Substitutions in a nanobody against a GNAT acetyltransferase

The target is a GNAT family acetyltransferase from Cyanophyceae.

Target sequence: MVTIRPFQTQDIPAIAQLFHDTVHTINAQDYSPAQLRAWAPDDLYFRDWETRCHACFTYIAEEDTQILGFAELSPAGHIGCFYCHKDHQRRGIGRQLYQALLAQADQLQLSTLTVEASITAKPFFAALGFRILQAQQVQRHQQTLTNYRMIKQLR

Starting nanobody, numbered sequentially: EVQLVESGGRLVRTGGSLRLSCAASGFTSSIKFMGWFRQAPGKEREVVAAINWKGGPTWHADFVKGRFTISRDNAKNTVYLQMNSLKPEDTAVYYCAASAPTSEPIPKVYWGQGTQVTVSS

The predicted pose of the binder on its target:
Amino acid sequence: MVTIRPFQTQDIPAIAQLFHDTVHTINAQDYSPAQLRAWAPDDLYFRDWETRCHACFTYIAEEDTQILGFAELSPAGHIGCFYCHKDHQRRGIGRQLYQALLAQADQLQLSTLTVEASITAKPFFAALGFRILQAQQVQRHQQTLTNYRMIKQLR
Amino acid sequence: EVQLVESGGRLVRTGGSLRLSCAASGFTSSIKFMGWFRQAPGKEREVVAAINWKGGPTWHADFVKGRFTISRDNAKNTVYLQMNSLKPEDTAVYYCAASAPTSEPIPKVYWGQGTQVTVSS
């Protein structure tokens, strides 16, 4: 049974690997290898995961001590990372993570949620009721990646 | 339980400055976040700034960036909001919030009673 819990610092090695693996396998359907390397470099610790994950409300999807996904909600209502393990897609883990973010947003009395969704993730957020504000081009390490600013009104 | 008490709200002129304080008491050792929200009459509550209790980065809303600064004093379990270059649209009740883990999967958010800030022209 998949459970959702708050992030803990010991989760970092698994989160860093999950991020890299998911980007390079799941997002490969919509992005080139060069774009994927710019997004998720081979140095798993290219990002200060500890500072980032503690700077927001970060939730872990877990089953039998295996981390199957994670999601971040900023205090302002921006969804940051939102990734499900490459080998556990289509198990409803994304919806469970989203419900945790929504419950947190309700406790914070937020009126909106925002996300910068990849091409790959856009249909998922659209099905959750997010609408596109703007398609945009993001620069990362000499690469340009398309993503979508999306918004959902909660109240 | 965590209890939050805001102070420092008052009437100030446009262009003025004000410092809000929020003192936390109770089970404060488990706090992960504290932040400031505001609610103007007829508007929804909105986040102003937030700070990670263990020394992580701060967050400021775009509409206050460069004018407001959140800070903390962990020895006093207190967060501050330094408000500079105040505008009439900053008029609102300002609420302190703290997030702390519980036995439930979602951390509980505790709210203060609010402190009124009024910015006159």

All structures and outcomes here come from computation, and none has been measured by experiment.

1. Problem: What does W59L do in the binder's CDR2? Solution: Predicted affinity rises. The tryptophan has no lasting contact, whereas leucine just reaches target P75 and A76. The smaller side chain may fit more easily beside this loop, though so light a contact explains little. W59L enters the parent sequence, the best design so far.

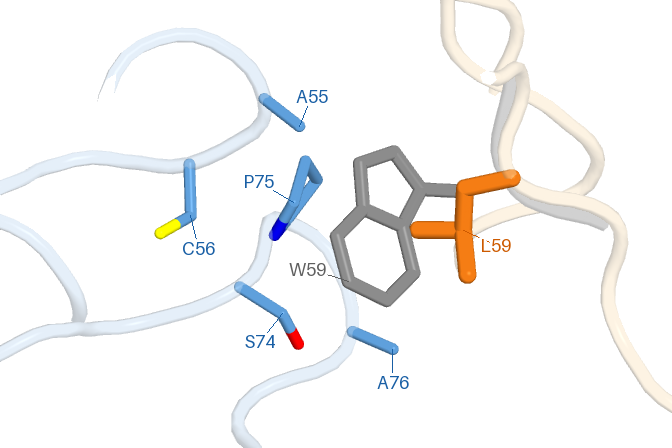
W59L near target P75 and A76, with the old side chain gray, the new one orange and target residues blue. In every panel, a dashed line is a polar contact in that particular model; the text counts only contacts that most of the models share.

2. Problem: How does K108V in CDR3 fare? Solution: The candidate is far inferior by the score. Binder K108 only grazes target Q107, yet with valine the complex cannot be modelled with confidence. That faint contact does not explain the loss, which might instead reflect a change in the shape of CDR3. K108 stays.

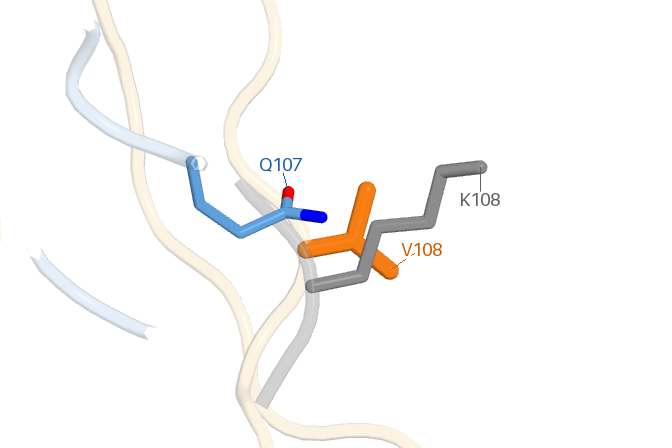
K108V beside target Q107.

3. Problem: What follows from N52S/S99D, in CDR2 and CDR3? Solution: Predicted affinity falls steeply. In the parent sequence, N52 lies against target H54 and hydrogen-bonds to its backbone, while binder S99 rests on target F57. The candidate has no reliable placement on the target. Serine may be too short for the bond, and aspartate may be costly to bury against an aromatic ring, but their effects cannot be separated. Neither is kept.

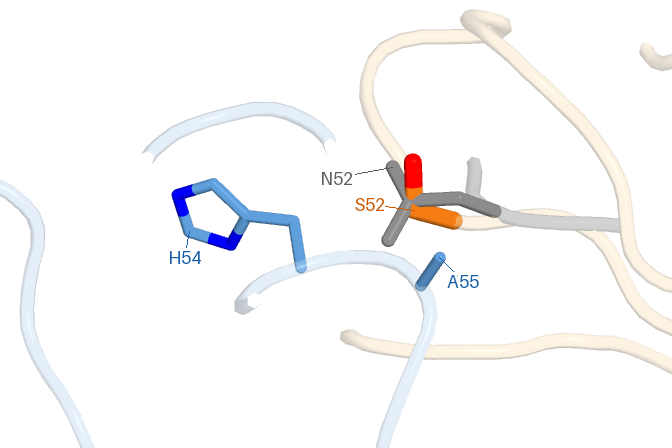
N52S near target H54 and A55.

4. Problem: How does P57V/L59D in CDR2 compare with the parent sequence? Solution: It is superior by the score. Binder position 57 gives up its contacts with target T51 and A55, although neighboring binder T58 now meets A55. Binder D59 settles against target P75 and A76 and hydrogen-bonds to the A76 backbone. Aspartate can accept a hydrogen bond where a leucine side chain cannot, a plausible source of the gain, though neither substitution is tested alone. Both carry forward.

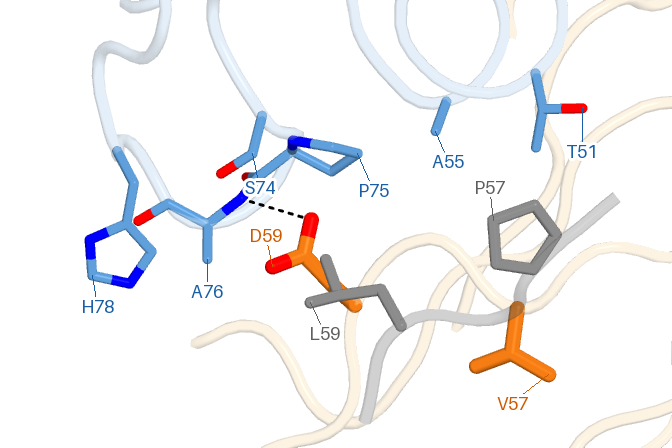
P57V/L59D with target T51, A55, P75 and A76.

5. Problem: What is the effect of P107L in CDR3? Solution: Predicted affinity rises. Proline lies against target P6 and Y59. Leucine instead contacts target F57, and its backbone hydrogen-bonds to target Y59 and Q104. Replacing proline supplies an amide hydrogen and frees the backbone, which probably helps these bonds form while the side chain stays hydrophobic. P107L joins the parent sequence.

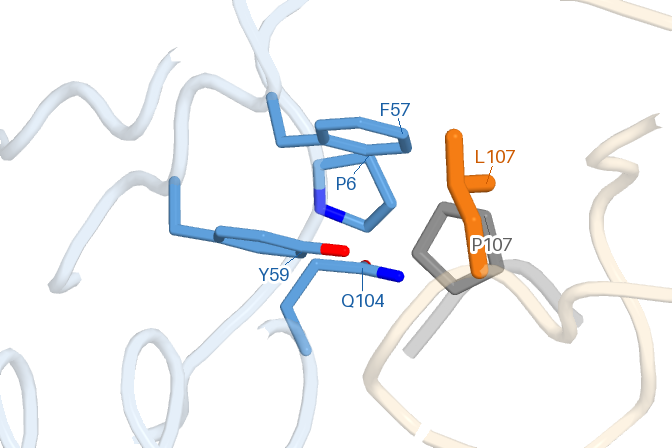
P107L among target P6, F57, Y59 and Q104.

6. Problem: What happens with F33Y/D59W, in CDR1 and CDR2? Solution: By the score, this candidate is inferior. Binder F33 spans target H54, A55, C56 and F57; tyrosine hydrogen-bonds to the C56 backbone but packs against only F57. Binder W59 touches target P75 and A76 without aspartate's hydrogen bond. Binder N52 also loses its bond to target H54, and binder K54 its salt bridge to target E50. These losses seem to outweigh some new packing by binder V47 and V57, and the pair is dropped.

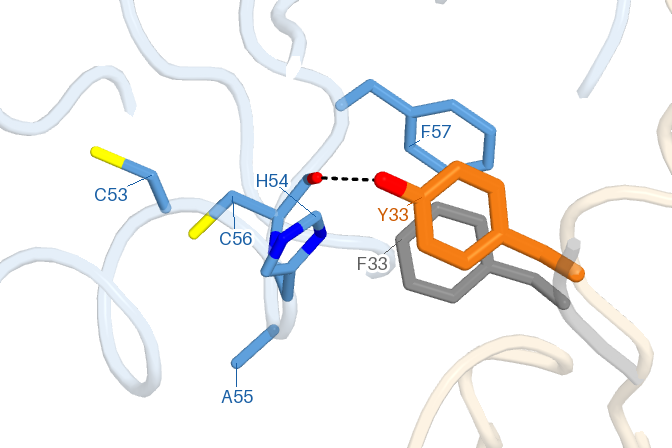
F33Y beside target H54, A55, C56 and F57.

7. Problem: What about F33Y/I106V, in CDR1 and CDR3? Solution: Predicted affinity falls. Valine preserves isoleucine's contacts with target Y59, A100 and A103. Tyrosine bonds to the backbones of target H54 and C56 but leaves A55, and binder N52 again loses its hydrogen bond. The contacts point toward position 33, although the pair alone cannot establish that. The parent sequence stands.

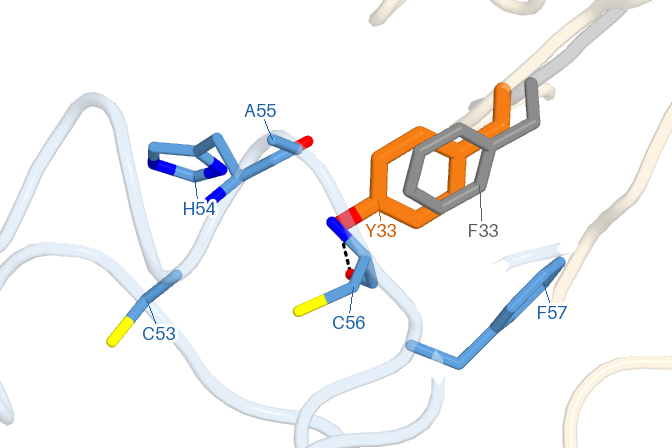
F33Y with target residues C53 through F57.

8. Problem: What does I106V do alone? Solution: Predicted affinity is essentially unchanged. Both side chains touch Y59 on a target strand and A100 and A103 on a target helix. Valine is one carbon smaller but also hydrophobic and branched at the beta carbon, which appears sufficient here. The parent sequence retains I106.

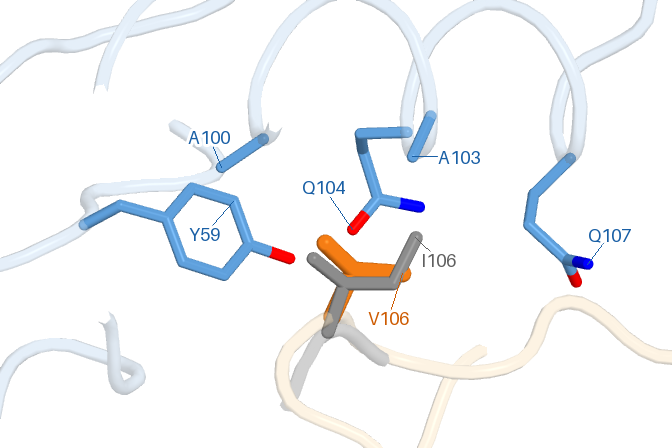
I106V near target Y59, A100 and A103.

9. Problem: And F33Y alone? Solution: It is inferior by the score. Tyrosine gains hydrogen bonds to the backbones of target H54 and C56 but loses contact with A55 and F57. Binder T58 and D59 lose their contacts too, including the bond to target A76. Accommodating the hydroxyl apparently disturbs more than the new bonds repay, so F33 remains.

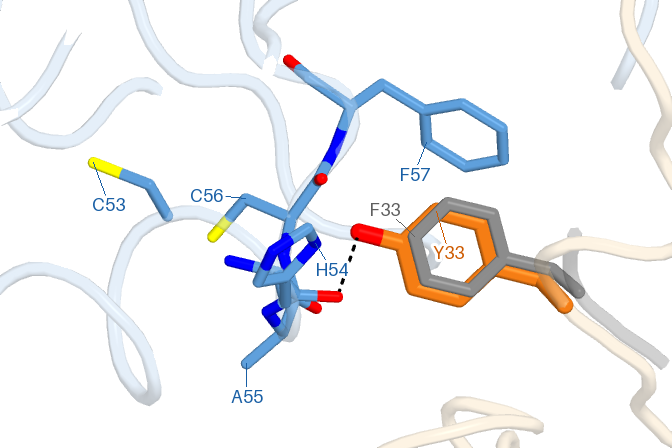
F33Y and the target segment around H54 and C56.

10. Problem: How does I106Y in CDR3 compare? Solution: Predicted affinity falls. Tyrosine still touches target Y59 and reaches Q107, but it leaves A100 and A103. The ring is probably too bulky to lie where a compact side chain meets these two helix alanines. The substitution is discarded.

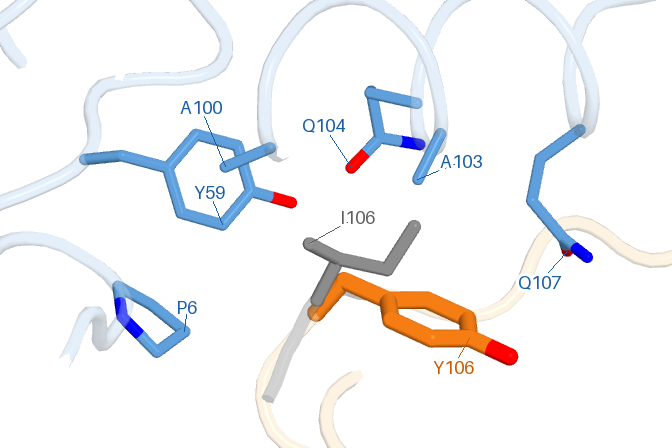
I106Y with target Y59, A100, A103 and Q107.

11. Problem: What comes of W53Q in CDR2? Solution: The candidate is about level by the score. Tryptophan merely brushes target H54, and glutamine makes no persistent contact, suggesting that this position contributes little to the interface. W53 stays.

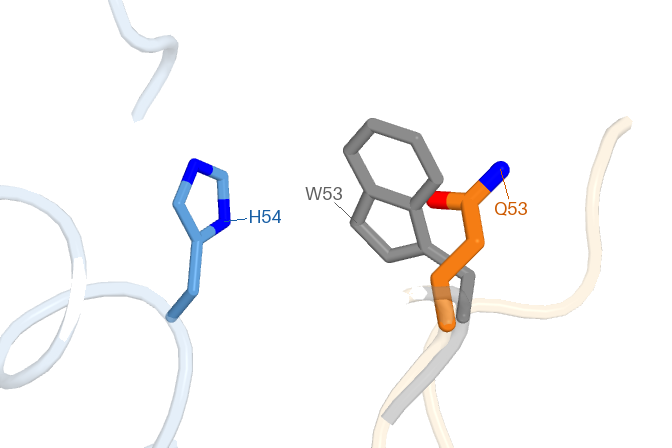
W53Q beside target H54.

12. Problem: What does F33I/V109H do, in CDR1 and CDR3? Solution: Predicted affinity falls sharply. Isoleucine holds target C56 and F57 but no longer covers H54 and A55. Histidine retains valine's backbone bond to target Q107 and its contacts with Q107 and L108, yet nearby binder W111 loses its bond to the Q107 backbone. Reduced coverage at 33, crowding around 109, or both could be responsible. Neither substitution is kept.

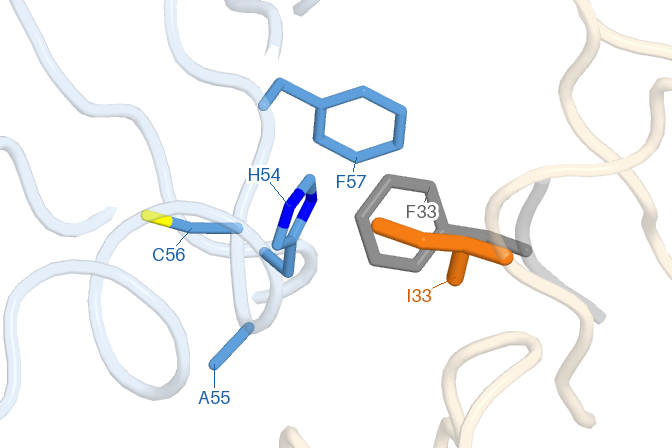
F33I near target H54, A55, C56 and F57.

13. Problem: How does G55R/D59W in CDR2 fare? Solution: Predicted affinity holds roughly steady. Where glycine has no stable contact, arginine lies against target H54 and forms a salt bridge with target E50. However, binder K54 loses its own bridge to that glutamate, and binder W59 touches target P75 and A76 without the hydrogen bond to A76. Gains and losses may simply cancel, and the parent sequence is unchanged.

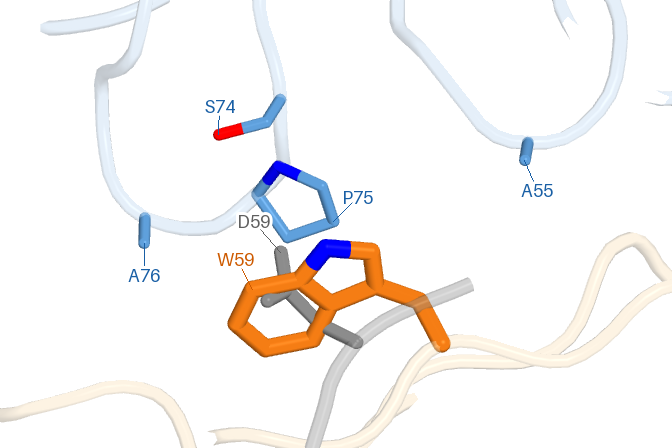
D59W beside target S74, P75 and A76.

14. Problem: What results from S29G/L107Q, in CDR1 and CDR3? Solution: The pair is inferior by the score. Binder position 29 has no steady contact before or after. Glutamine keeps leucine's contact with target F57 and its backbone bonds to target Y59 and Q104, while packing shifts around binder F33 and CDR2. The contacts give no clear cause: a polar amide may suit the aromatic patch less well, or glycine may loosen CDR1. Both are dropped.

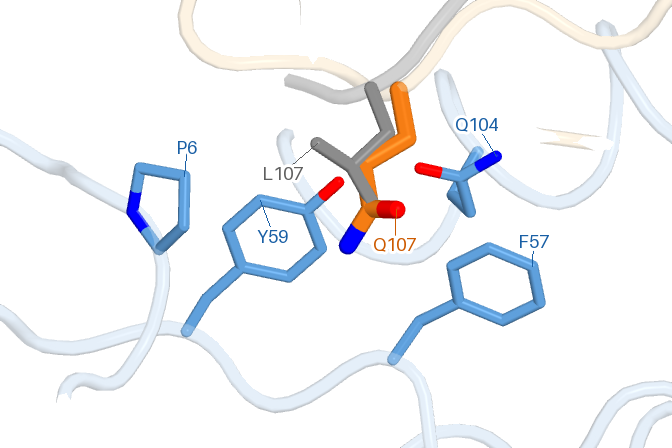
L107Q among target P6, F57, Y59 and Q104.

15. Problem: What is the effect of I106M in CDR3? Solution: There is a large fall in predicted affinity. Methionine keeps the contacts with target Y59, A100 and A103 and adds Q104, and binder L107 gains a backbone bond to target Q107. Elsewhere, binder N52 loses its bond to target H54, and binder T58 and W111 part from target A55 and Q109, respectively. The longer, unbranched chain may shift the whole nanobody, trading distant contacts for local ones. I106 stays.

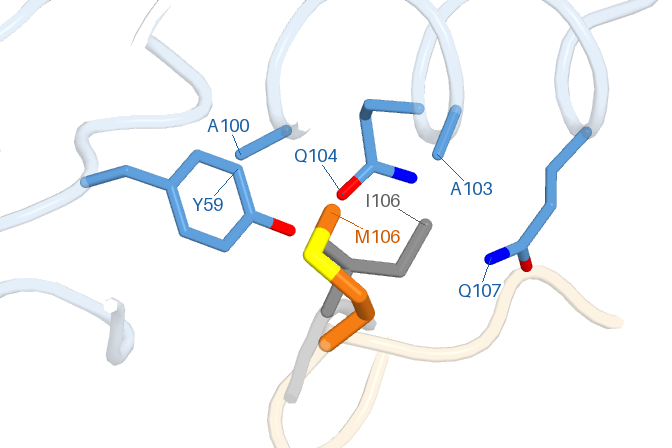
I106M with target Y59, A100, A103 and Q104.

The best design overall carries P57V/W59D/P107L relative to the start. It is far superior to the start by the score, and its interface is predicted with confidence.

Final sequence: EVQLVESGGRLVRTGGSLRLSCAASGFTSSIKFMGWFRQAPGKEREVVAAINWKGGVTDHADFVKGRFTISRDNAKNTVYLQMNSLKPEDTAVYYCAASAPTSEPILKVYWGQGTQVTVSS

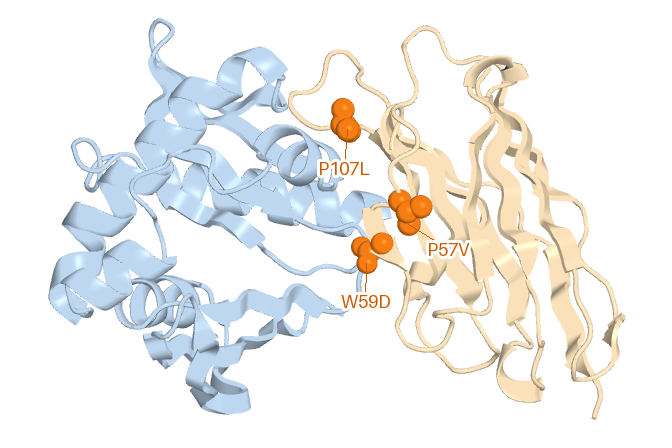
The final complex, with the target pale blue, the binder pale orange and the side chains of P57V/W59D/P107L as orange spheres.

Against this target, the predictions favor close hydrophobic packing supported by hydrogen bonds involving backbone atoms. Binder position 33 does best with phenylalanine across target H54 through F57. Position 106 suits isoleucine or valine against target Y59, A100 and A103. Position 107 favors leucine, with its side chain on target F57 and its backbone bonded to target Y59 and Q104. At binder position 59, aspartate, introduced together with V57, offers a short hydrogen-bond acceptor to the target A76 backbone.

The best model also retains binder N52 bonded to target H54, binder K54 paired with target E50, binder S99 on target F57, and binder V109 and W111 against target Q107 and L108. The predictions argue against tyrosine at 33, tyrosine or methionine at 106, and valine at 108, as well as the pairs N52S/S99D, F33I/V109H and S29G/L107Q. They disfavor a new contact when it unsettles too much of the surrounding interface.